Side chain by side chain: a minibinder for DNA polymerase III subunit chi

The target is bacterial DNA polymerase III subunit chi.

Target sequence: MVEIGFYHLTRSRIEDALPRLLEKALSLGHRMVVRVADAERLESLNRHLWTYDPHGFLPHGVRADGFPERQPVFLSTEIENPNRADVLVLVGETGVPEIEGFARVVDLFDGDDREAVEAARARWRAWQRAGHALAYYQQEDSGAWRRAR

Starting binder sequence: MKAHAMAKDENSNPHAVTLDVPDDATRDEIQDAIEEALKKVFPDKKILNYYYFTDNGPVVPVKIADRKR

Folding the sequences together gives this model.
């Protein structure tokens, strides 16, 4: 059984929410894989993780940086787990990937994109059928998250 | 042992160094060695922050401004 949170974004872009979620997860002792199927989007997110905080940064890497097994946050276009992550973060996922081997999934999707919402619903149905523990969060006007399901 | 560091310069560009440090080096000694290596390899870059790890050690983030200089 995997614990899965669906995050329906309506007030911000995934790229704006992701660094905060990763910071929180790191502070709790988690290791993460961030799956981004689109290679151009992965490159943009990688640059963003270096730049979003002008006075700091979030430790992370991609395969080209080397030492994938040592990264606390590993960004990839594949579903893989080289760093023994317990959390898989899905960014704009369009399919229903294999999630076995992770304790938790954070599923981030753009609530203003009809195809993204339908893809998220397909993942919800498939993973509910598989017996996983599902939660659904809606973004409030303040940007905070509220569990709706 | 080896130490591997990923550093961020003032323009938010990443840089990396790998170096040998004594197996009994303290955190301060490792961090001093990393910062010296970064200055040597990237003399025209102002490094603000880095993270590093040694062969069996944890990932350690460092803000250079937080160290006494």
């Amino acid at each position: 059984m995997v614990e899965i949170g669906f995050y329906h974004l309506t007030r911000s872009r995934i790229e704006d929410a992701l660094p905060r979620l990763l910071e929180k997860a790191l502070s709790l002792g988690h290791r993460m894989v961030v799956r981004v199927a689109d290679a151009e989007r992965l490159e943009s997110l990688n640059r963003h993780l270096w730049t979003y905080d002008p006075h700091g940064f979030l430790p992370h890497g991609v395969r080209a940086d080397g030492f994938p097994e040592r990264q606390p946050v590993f960004l990839s276009t594949e579903i893989e787990n080289p760093n023994r992550a317990d959390v898989l973060v899905l960014v704009g996922e369009t399919g229903v990937p294999e999630i076995e081997g992770f304790a938790r999934v954070v599923d981030l999707f753009d609530g203003d994109d009809r195809e993204a919402v339908e893809a998220a619903r397909a993942r919800w149905r498939a993973w509910q059928r598989a017996g996983h523990a599902l939660a659904y969060y809606q973004q409030e006007d303040s940007g905070a998250w509220r569990r709706a399901r | 042992m080896k130490a591997h560091a990923m550093a961020k310069d003032e323009n938010s560009n990443p840089h990396a160094v790998t170096l040998d440090v004594p197996d009994d080096a303290t955190r301060d000694e490792i961090q001093d060695a990393i910062e010296e290596a970064l200055k040597k390899v990237f003399p025209d870059k102002k490094i603000l922050n880095y993270y590093y790890f040694t062969d069996n050690g944890p990932v350690v983030p460092v803000k250079i401004a937080d160290r006494k200089r």

All the structures and binding effects described here, however believable, are computed predictions rather than measurements.

What does Phe53Tyr + Asp55Ser do to the starting binder, our first baseline? Phe53, on the binder's third strand, rests against target Phe67 and Arg70, and loop residue Asp55 hydrogen bonds to that arginine through its backbone.

Result: Computed binding goes down, and the mutant has no reliable docked structure. The added hydroxyl may suit the Phe67 patch poorly, but either substitution could be responsible.

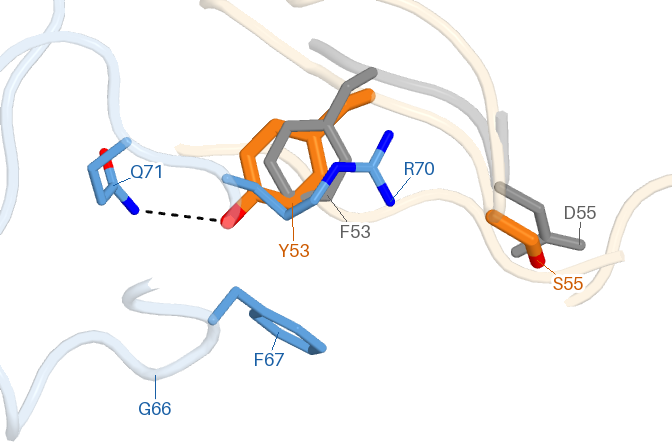
Phe53Tyr + Asp55Ser near target Phe67 and Arg70, with old side chains gray, new ones orange and target residues blue. Here and below, any dashes link polar atoms that lie close in one sampled model; the text follows the consensus of the predictions, so the two can differ.

How does Tyr51Phe + Pro61Phe fare? Tyr51, on the binder's third strand, lies against target Phe57 and Pro59 and hydrogen bonds to target Gln71 and the His60 backbone. Pro61, on the fourth strand, grazes target Pro59.

Result: Predicted affinity is about the same, so the baseline stays. Phe51 keeps the packing without the hydrogen bonds, and Phe61 reaches target Phe57. Either those bonds matter little or the new contact offsets their loss.

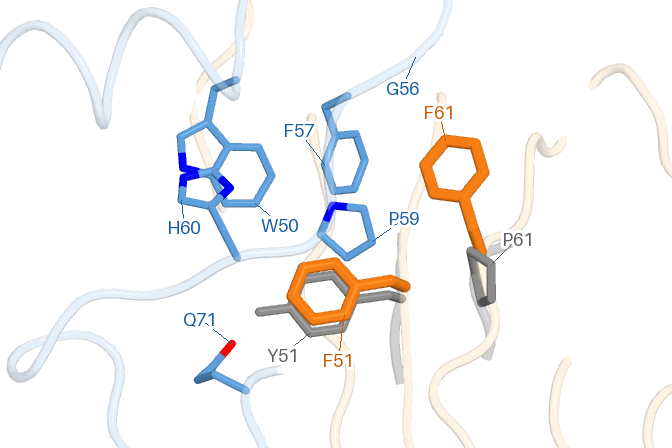
Tyr51Phe + Pro61Phe beside target Phe57, Pro59, His60 and Gln71.

What about Met6Arg + Ile30Val? Met6, on the binder's first strand, touches target Trp50 and Asp65, while Ile30, in the first helix, makes no lasting contact with the target.

Result: Predicted affinity increases, and this mutant becomes the baseline. Arg6 keeps both contacts and adds a salt bridge to target Asp65 and a hydrogen bond to the target's His60 backbone. A long side chain with a positive tip probably suits this partly acidic site, though Ile30Val is not tested separately.

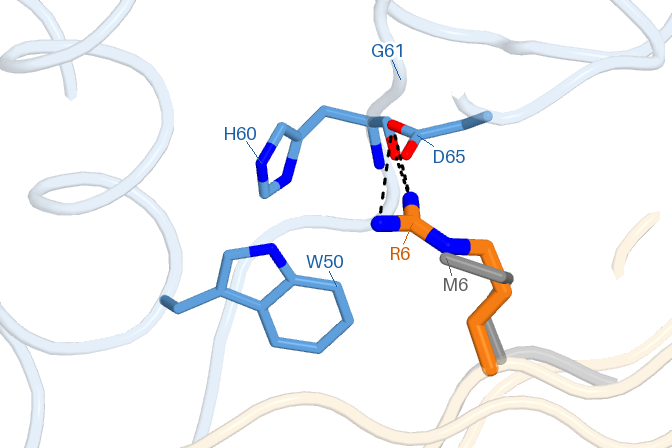
Met6Arg with target Trp50, His60 and Asp65.

What happens with Lys8Glu + Tyr51His? Lys8, on the binder's first strand, hydrogen bonds to the backbone of target Trp50, Asp53 and Gly56 and leans on target Trp50 and Phe57. Binder Tyr51 covers target Phe57 and Pro59 and bonds to His60 and Gln71.

Result: The calculation strongly disfavors the pair and finds no dependable binding mode. Glutamate cannot donate hydrogen bonds to backbone carbonyls as lysine does, and histidine is smaller and more polar than tyrosine, so both may contribute.

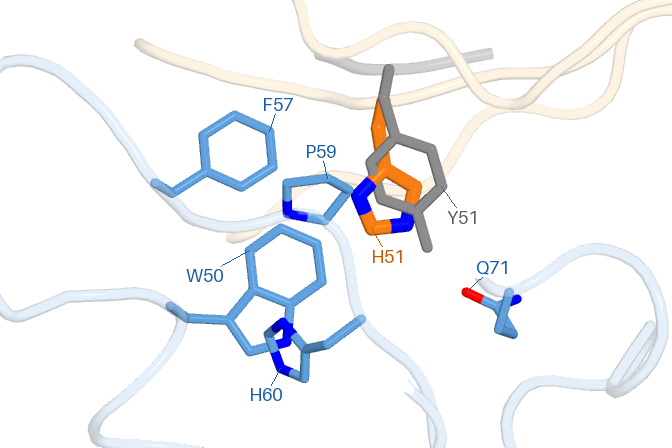
Tyr51His among target Trp50, Phe57, Pro59, His60 and Gln71.

Where does Tyr51Phe + Val59Gly lead? The hydroxyl of binder Tyr51 bonds to target His60 and Gln71, and Val59, in a binder loop, sits against target Pro72.

Result: Computed binding drops sharply, and the binder cannot be placed with confidence. Since Tyr51Phe is tolerated in its earlier pairing, suspicion falls on the glycine, which removes a nonpolar side chain and may loosen the loop.

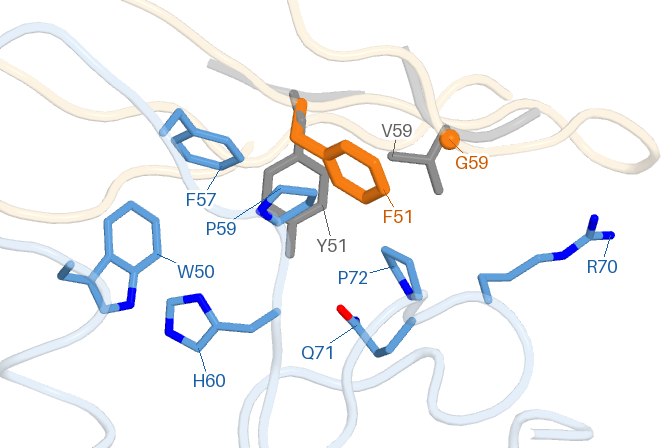
Tyr51Phe + Val59Gly near target Phe57, Pro59 and Pro72.

What is the effect of Arg6Ala + Asp55Ser? Binder Arg6 engages target Trp50, His60 and Asp65, whereas binder Asp55 only brushes target Arg70 in this baseline.

Result: The predicted effect is negative. Ala6 retains only the contact with target Trp50, and binder Asn49 loses its hydrogen bond to the target's His55 backbone. The Ser55 backbone bonds to target Arg70, apparently too little to make up for the missing arginine.

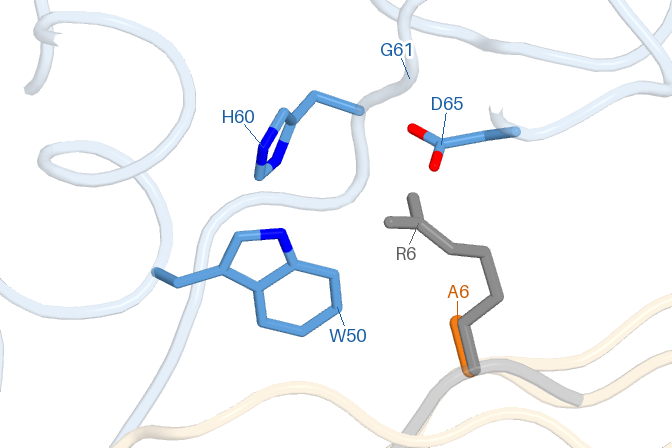
Arg6Ala beside target Trp50, His60 and Asp65.

And Arg6Ser + Val59Leu? Binder Arg6 supplies the salt bridge to target Asp65, and binder Val59 meets target Pro72.

Result: Predicted affinity decreases steeply, with no trustworthy complex to inspect. Serine is short and uncharged, so it cannot replace the salt bridge. The drop exceeds that of the Arg6Ala mutant, which suggests that leucine's shape may also fit poorly.

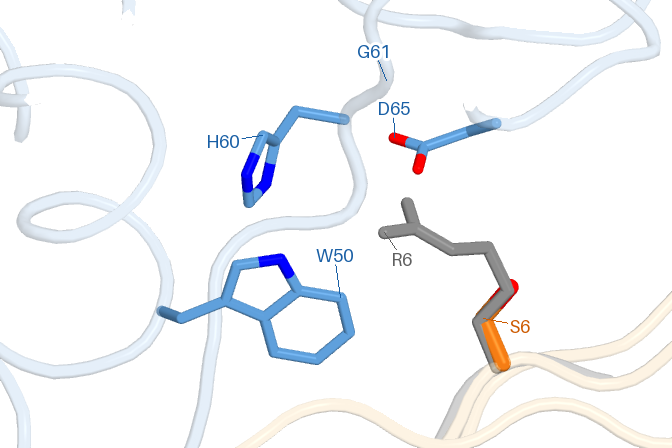
Arg6Ser near target Trp50, His60 and Asp65.

Does Asn56Asp alone change anything? Asn56 lies in a binder loop and makes only glancing contact with target Arg70.

Result: Computed binding is essentially unchanged, and the substitution is not kept. Asp56 also just skims that arginine. A nearby opposite charge seems to offer little unless the side chains really pair.

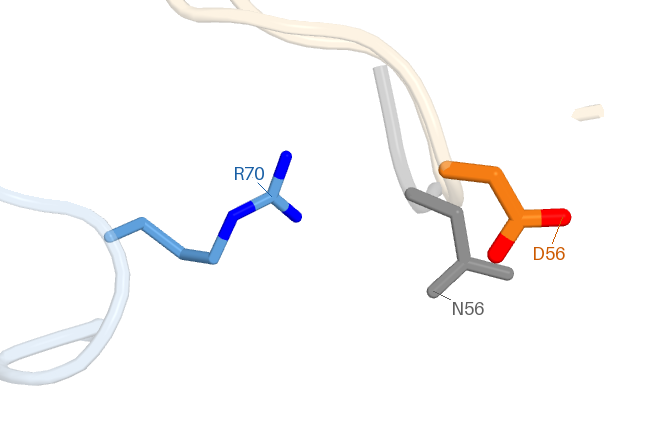
Asn56Asp next to target Arg70.

How does the calculation treat Pro14Met + Gly57Glu? Pro14, on the binder's second strand, rests on target Trp50, and the backbone of binder loop residue Gly57 hydrogen bonds to target Arg70.

Result: This mutant is disfavored by the calculation. Both interactions survive, and binder Tyr51 even gains contact with target Trp50, so the contacts do not explain the decline.

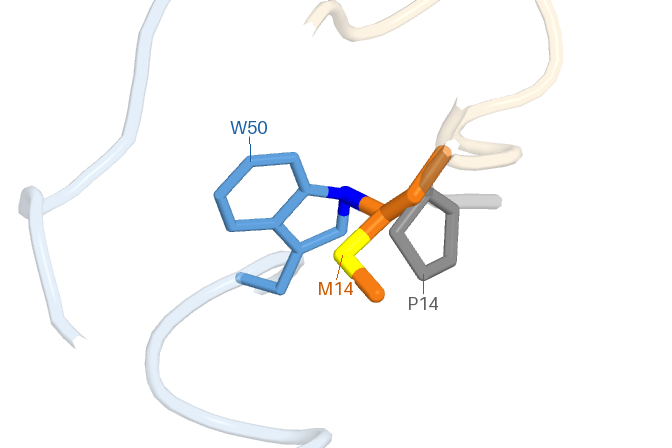
Pro14Met beside target Trp50.

What comes of Lys8Leu + Pro14Met? Both original binder residues touch target Trp50, and Lys8 also bonds to the target backbone at Trp50, Asp53 and Gly56.

Result: Predicted affinity decreases. Leu8 and Met14 still reach target Trp50, but the lysine's hydrogen bonds vanish, and binder Arg6 lets go of target Trp50 and His60. Other contacts rearrange, with binder Ser12 trading target Thr51 for Arg47. The lysine's amino group plausibly holds this region in register.

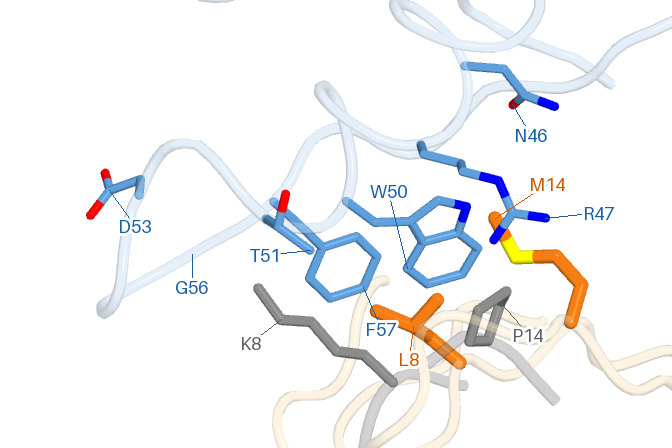
Lys8Leu + Pro14Met with target Arg47, Trp50, Asp53 and Gly56.

What does Pro61Arg do on its own? In the current baseline, this proline on the binder's fourth strand has no persistent target contact.

Result: Computed binding goes up greatly, making this the new baseline. Arg61 forms a salt bridge with target Glu23, hydrogen bonds to the target's Phe57 backbone and lies along target Pro59. The gain belongs to this one substitution, probably because arginine reaches polar partners unavailable to proline or the earlier phenylalanine.

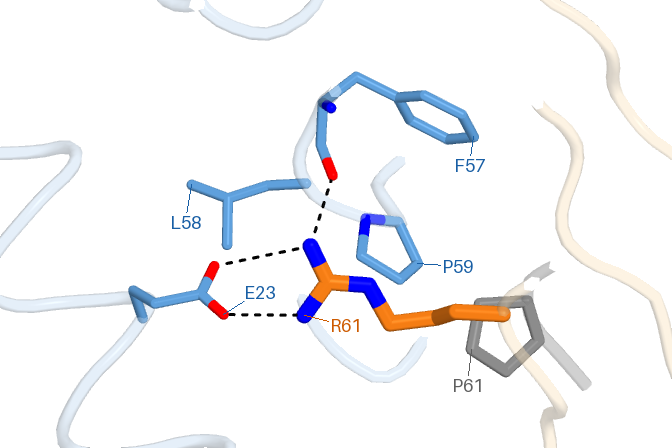
Pro61Arg with target Glu23, Phe57 and Pro59.

How about Ala7Asp + Lys63Ser? Ala7, on the binder's first strand, lightly touches target Trp50, and Lys63, on the fourth, grazes target His55.

Result: The pair has a negative predicted effect. Asp7 remains marginal, and Ser63 has no regular target contact. Such small contact changes explain little, though a shift toward negative charge may be unwelcome near the target's acidic residues.

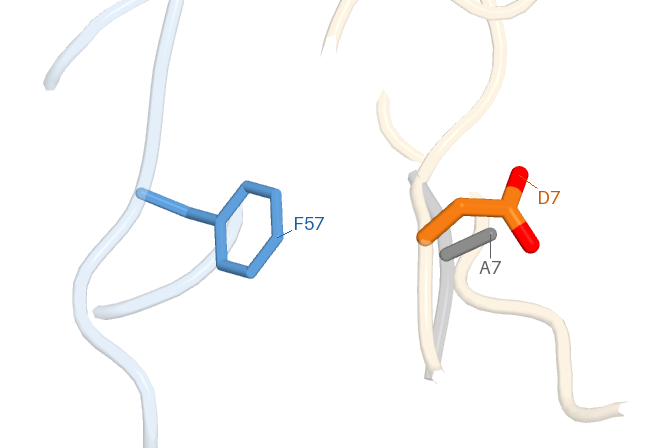
Ala7Asp near target Phe57.

What follows from Arg6Gln + Phe53Met? Binder Arg6 pairs with target Asp65 and bonds to the His60 backbone, while binder Phe53 lies against target Phe67 and Arg70.

Result: There is a large decrease in predicted affinity. Gln6 preserves the packing and bonds to target Gln71, but loses the salt bridge and the His60 bond. Met53 touches target Arg70 but not Phe67. Losing the charge and losing the ring probably both matter.

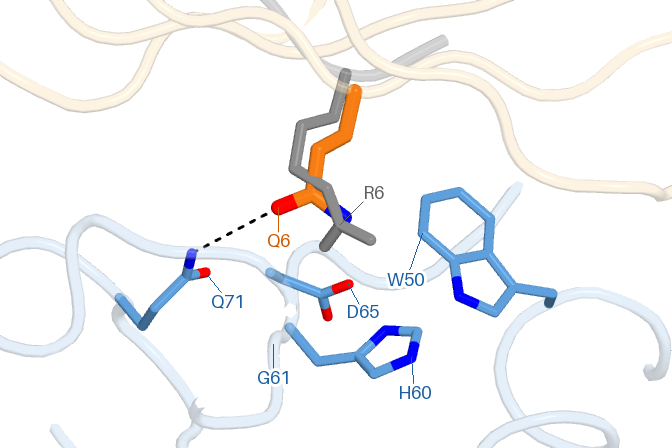
Arg6Gln among target Trp50, His60, Asp65 and Gln71.

How does Thr18Ser + Asn49Ala compare? Thr18, on the binder's second strand, has no stable target contact. Asn49, on the third, touches target Phe57 and hydrogen bonds to the target's His55 backbone.

Result: The calculation favors this mutant, and both substitutions join the baseline. Ala49 keeps the Phe57 contact without the hydrogen bond, and Ser18 stays uninvolved. No new contact explains the gain, although a small nonpolar group may suit the target's aromatic ring better than an amide.

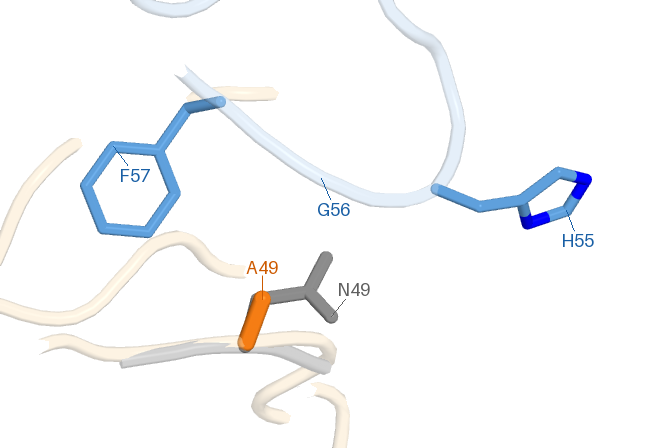
Asn49Ala beside target His55, Gly56 and Phe57.

What happens with Lys8Tyr + Phe53Asp? Binder Lys8 bonds to the target backbone at Trp50, Asp53 and Gly56, and binder Phe53 contacts target Phe67 and Arg70.

Result: The predicted effect is strongly negative. Tyr8 rests on target Trp50 and Thr51 without those bonds. The binder's new Asp53 forms a salt bridge with target Arg70 but leaves Phe67, as does binder His4, and binder Arg6 loses target Trp50 and His60. One new charge pair apparently cannot repay so much disruption.

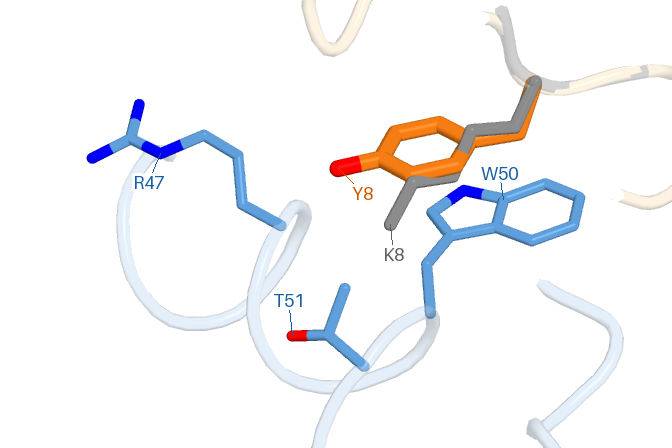
Lys8Tyr near target Arg47, Trp50 and Thr51, with the old binder laid onto the new pose.

What about Tyr51Leu + Phe53Gln? These rings on the binder's third strand cover target Phe57 and Pro59, and target Phe67 and Arg70, respectively.

Result: Computed binding falls a long way, and no convincing docked arrangement emerges. Broad, flat rings probably fill these surfaces in a way that leucine and glutamine cannot, though their individual costs are unknown.

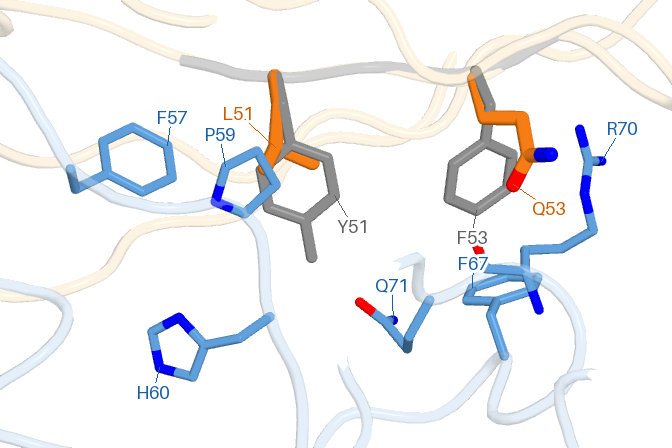
Tyr51Leu + Phe53Gln laid onto the baseline's pose, near target Phe57, Pro59, Phe67 and Arg70.

Where does Ser12Ala + Pro14Thr + Tyr51Phe + Val59Trp lead? On the binder's second strand, Ser12 touches target Thr51 and Pro14 touches target Trp50. Binder Tyr51 covers target Phe57 and Pro59 while bonding to His60 and Gln71, and binder Val59 meets target Pro72.

Result: The predicted effect is positive, and all four enter the baseline. Trp59 spreads across target Leu26, Pro59 and Pro72, while Phe51 gives up its hydrogen bonds and adds target Trp50. Thr14 keeps its contact, and Ala12 only grazes target Thr51. Binder Arg6 moves its hydrogen bond from the target's His60 backbone to that of Asp65, and packing against target Phe57 passes from binder Lys8 to Arg61. Wider nonpolar coverage is a likely reason, but no single substitution can take the credit.

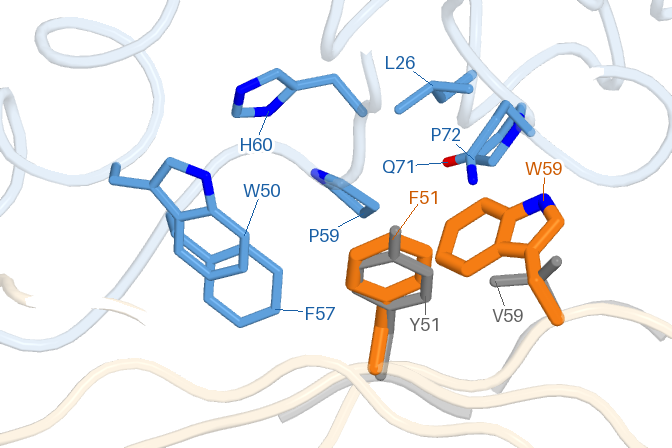
Tyr51Phe + Val59Trp with target Leu26, Trp50, Phe57, Pro59 and Pro72.

What does Ala7Phe + Thr14Asn + Phe51Met + Lys63Ala do? Binder Ala7 brushes target Trp50, and Thr14 rests on it. Binder Phe51 spans target Trp50, Phe57 and Pro59, and binder Lys63 now lies against target His55.

Result: The mutant is heavily disfavored by the calculation, and its placement is uncertain, so the baseline stands. Losing the ring at binder position 51 is a plausible cause, in line with the Tyr51Leu mutant, but the other substitutions could share the blame.

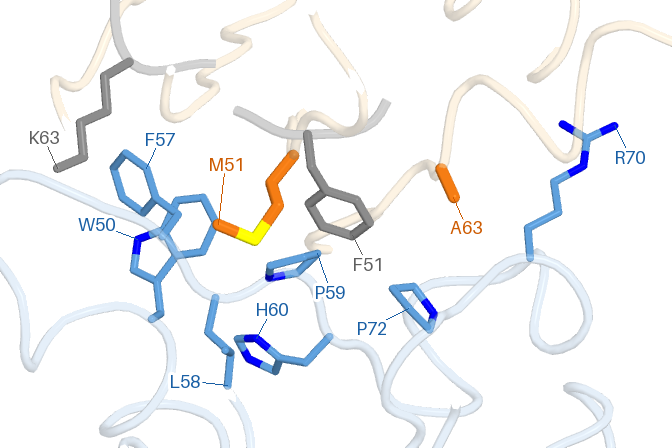
Phe51Met + Lys63Ala with target Trp50, Phe57 and Pro59.

The best design overall therefore carries Met6Arg + Ser12Ala + Pro14Thr + Thr18Ser + Ile30Val + Asn49Ala + Tyr51Phe + Val59Trp + Pro61Arg. Its computed binding is far better than that of the starting binder, and its interface is modelled with confidence.

Final binder sequence: MKAHARAKDENANTHAVSLDVPDDATRDEVQDAIEEALKKVFPDKKILAYFYFTDNGPWVRVKIADRKR

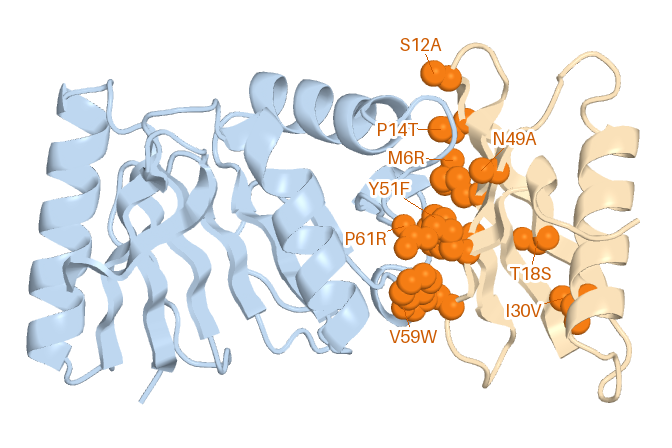
The whole final complex, with the target pale blue, the binder pale orange and side chains that differ from the start as orange spheres.

Against this target, the predictions favor long, positively charged side chains at three binder positions: Arg6 for target Asp65, Arg61 for target Glu23 and the Phe57 backbone, and Lys8 for the target backbone at Trp50, Asp53 and Gly56. The evidence is cleanest for Arg61, which is tested alone.

They also favor broad nonpolar rings on the binder: phenylalanine or tyrosine at 51 over target Phe57 and Pro59, phenylalanine at 53 against target Phe67 and Arg70, and, as part of a combined change, tryptophan at 59 across target Leu26, Pro59 and Pro72. Compact residues suffice at binder positions 14 and 49, and the backbone of binder Thr54 and Gly57 provides hydrogen bonds to target Arg70.

Judging from mutants that combine substitutions, the predictions argue against replacing binder Arg6 or Lys8, giving up the six-membered rings at 51 and 53, or placing glycine or leucine at 59. Nor do they reward acidic side chains near target Arg70, least of all at the expense of aromatic packing.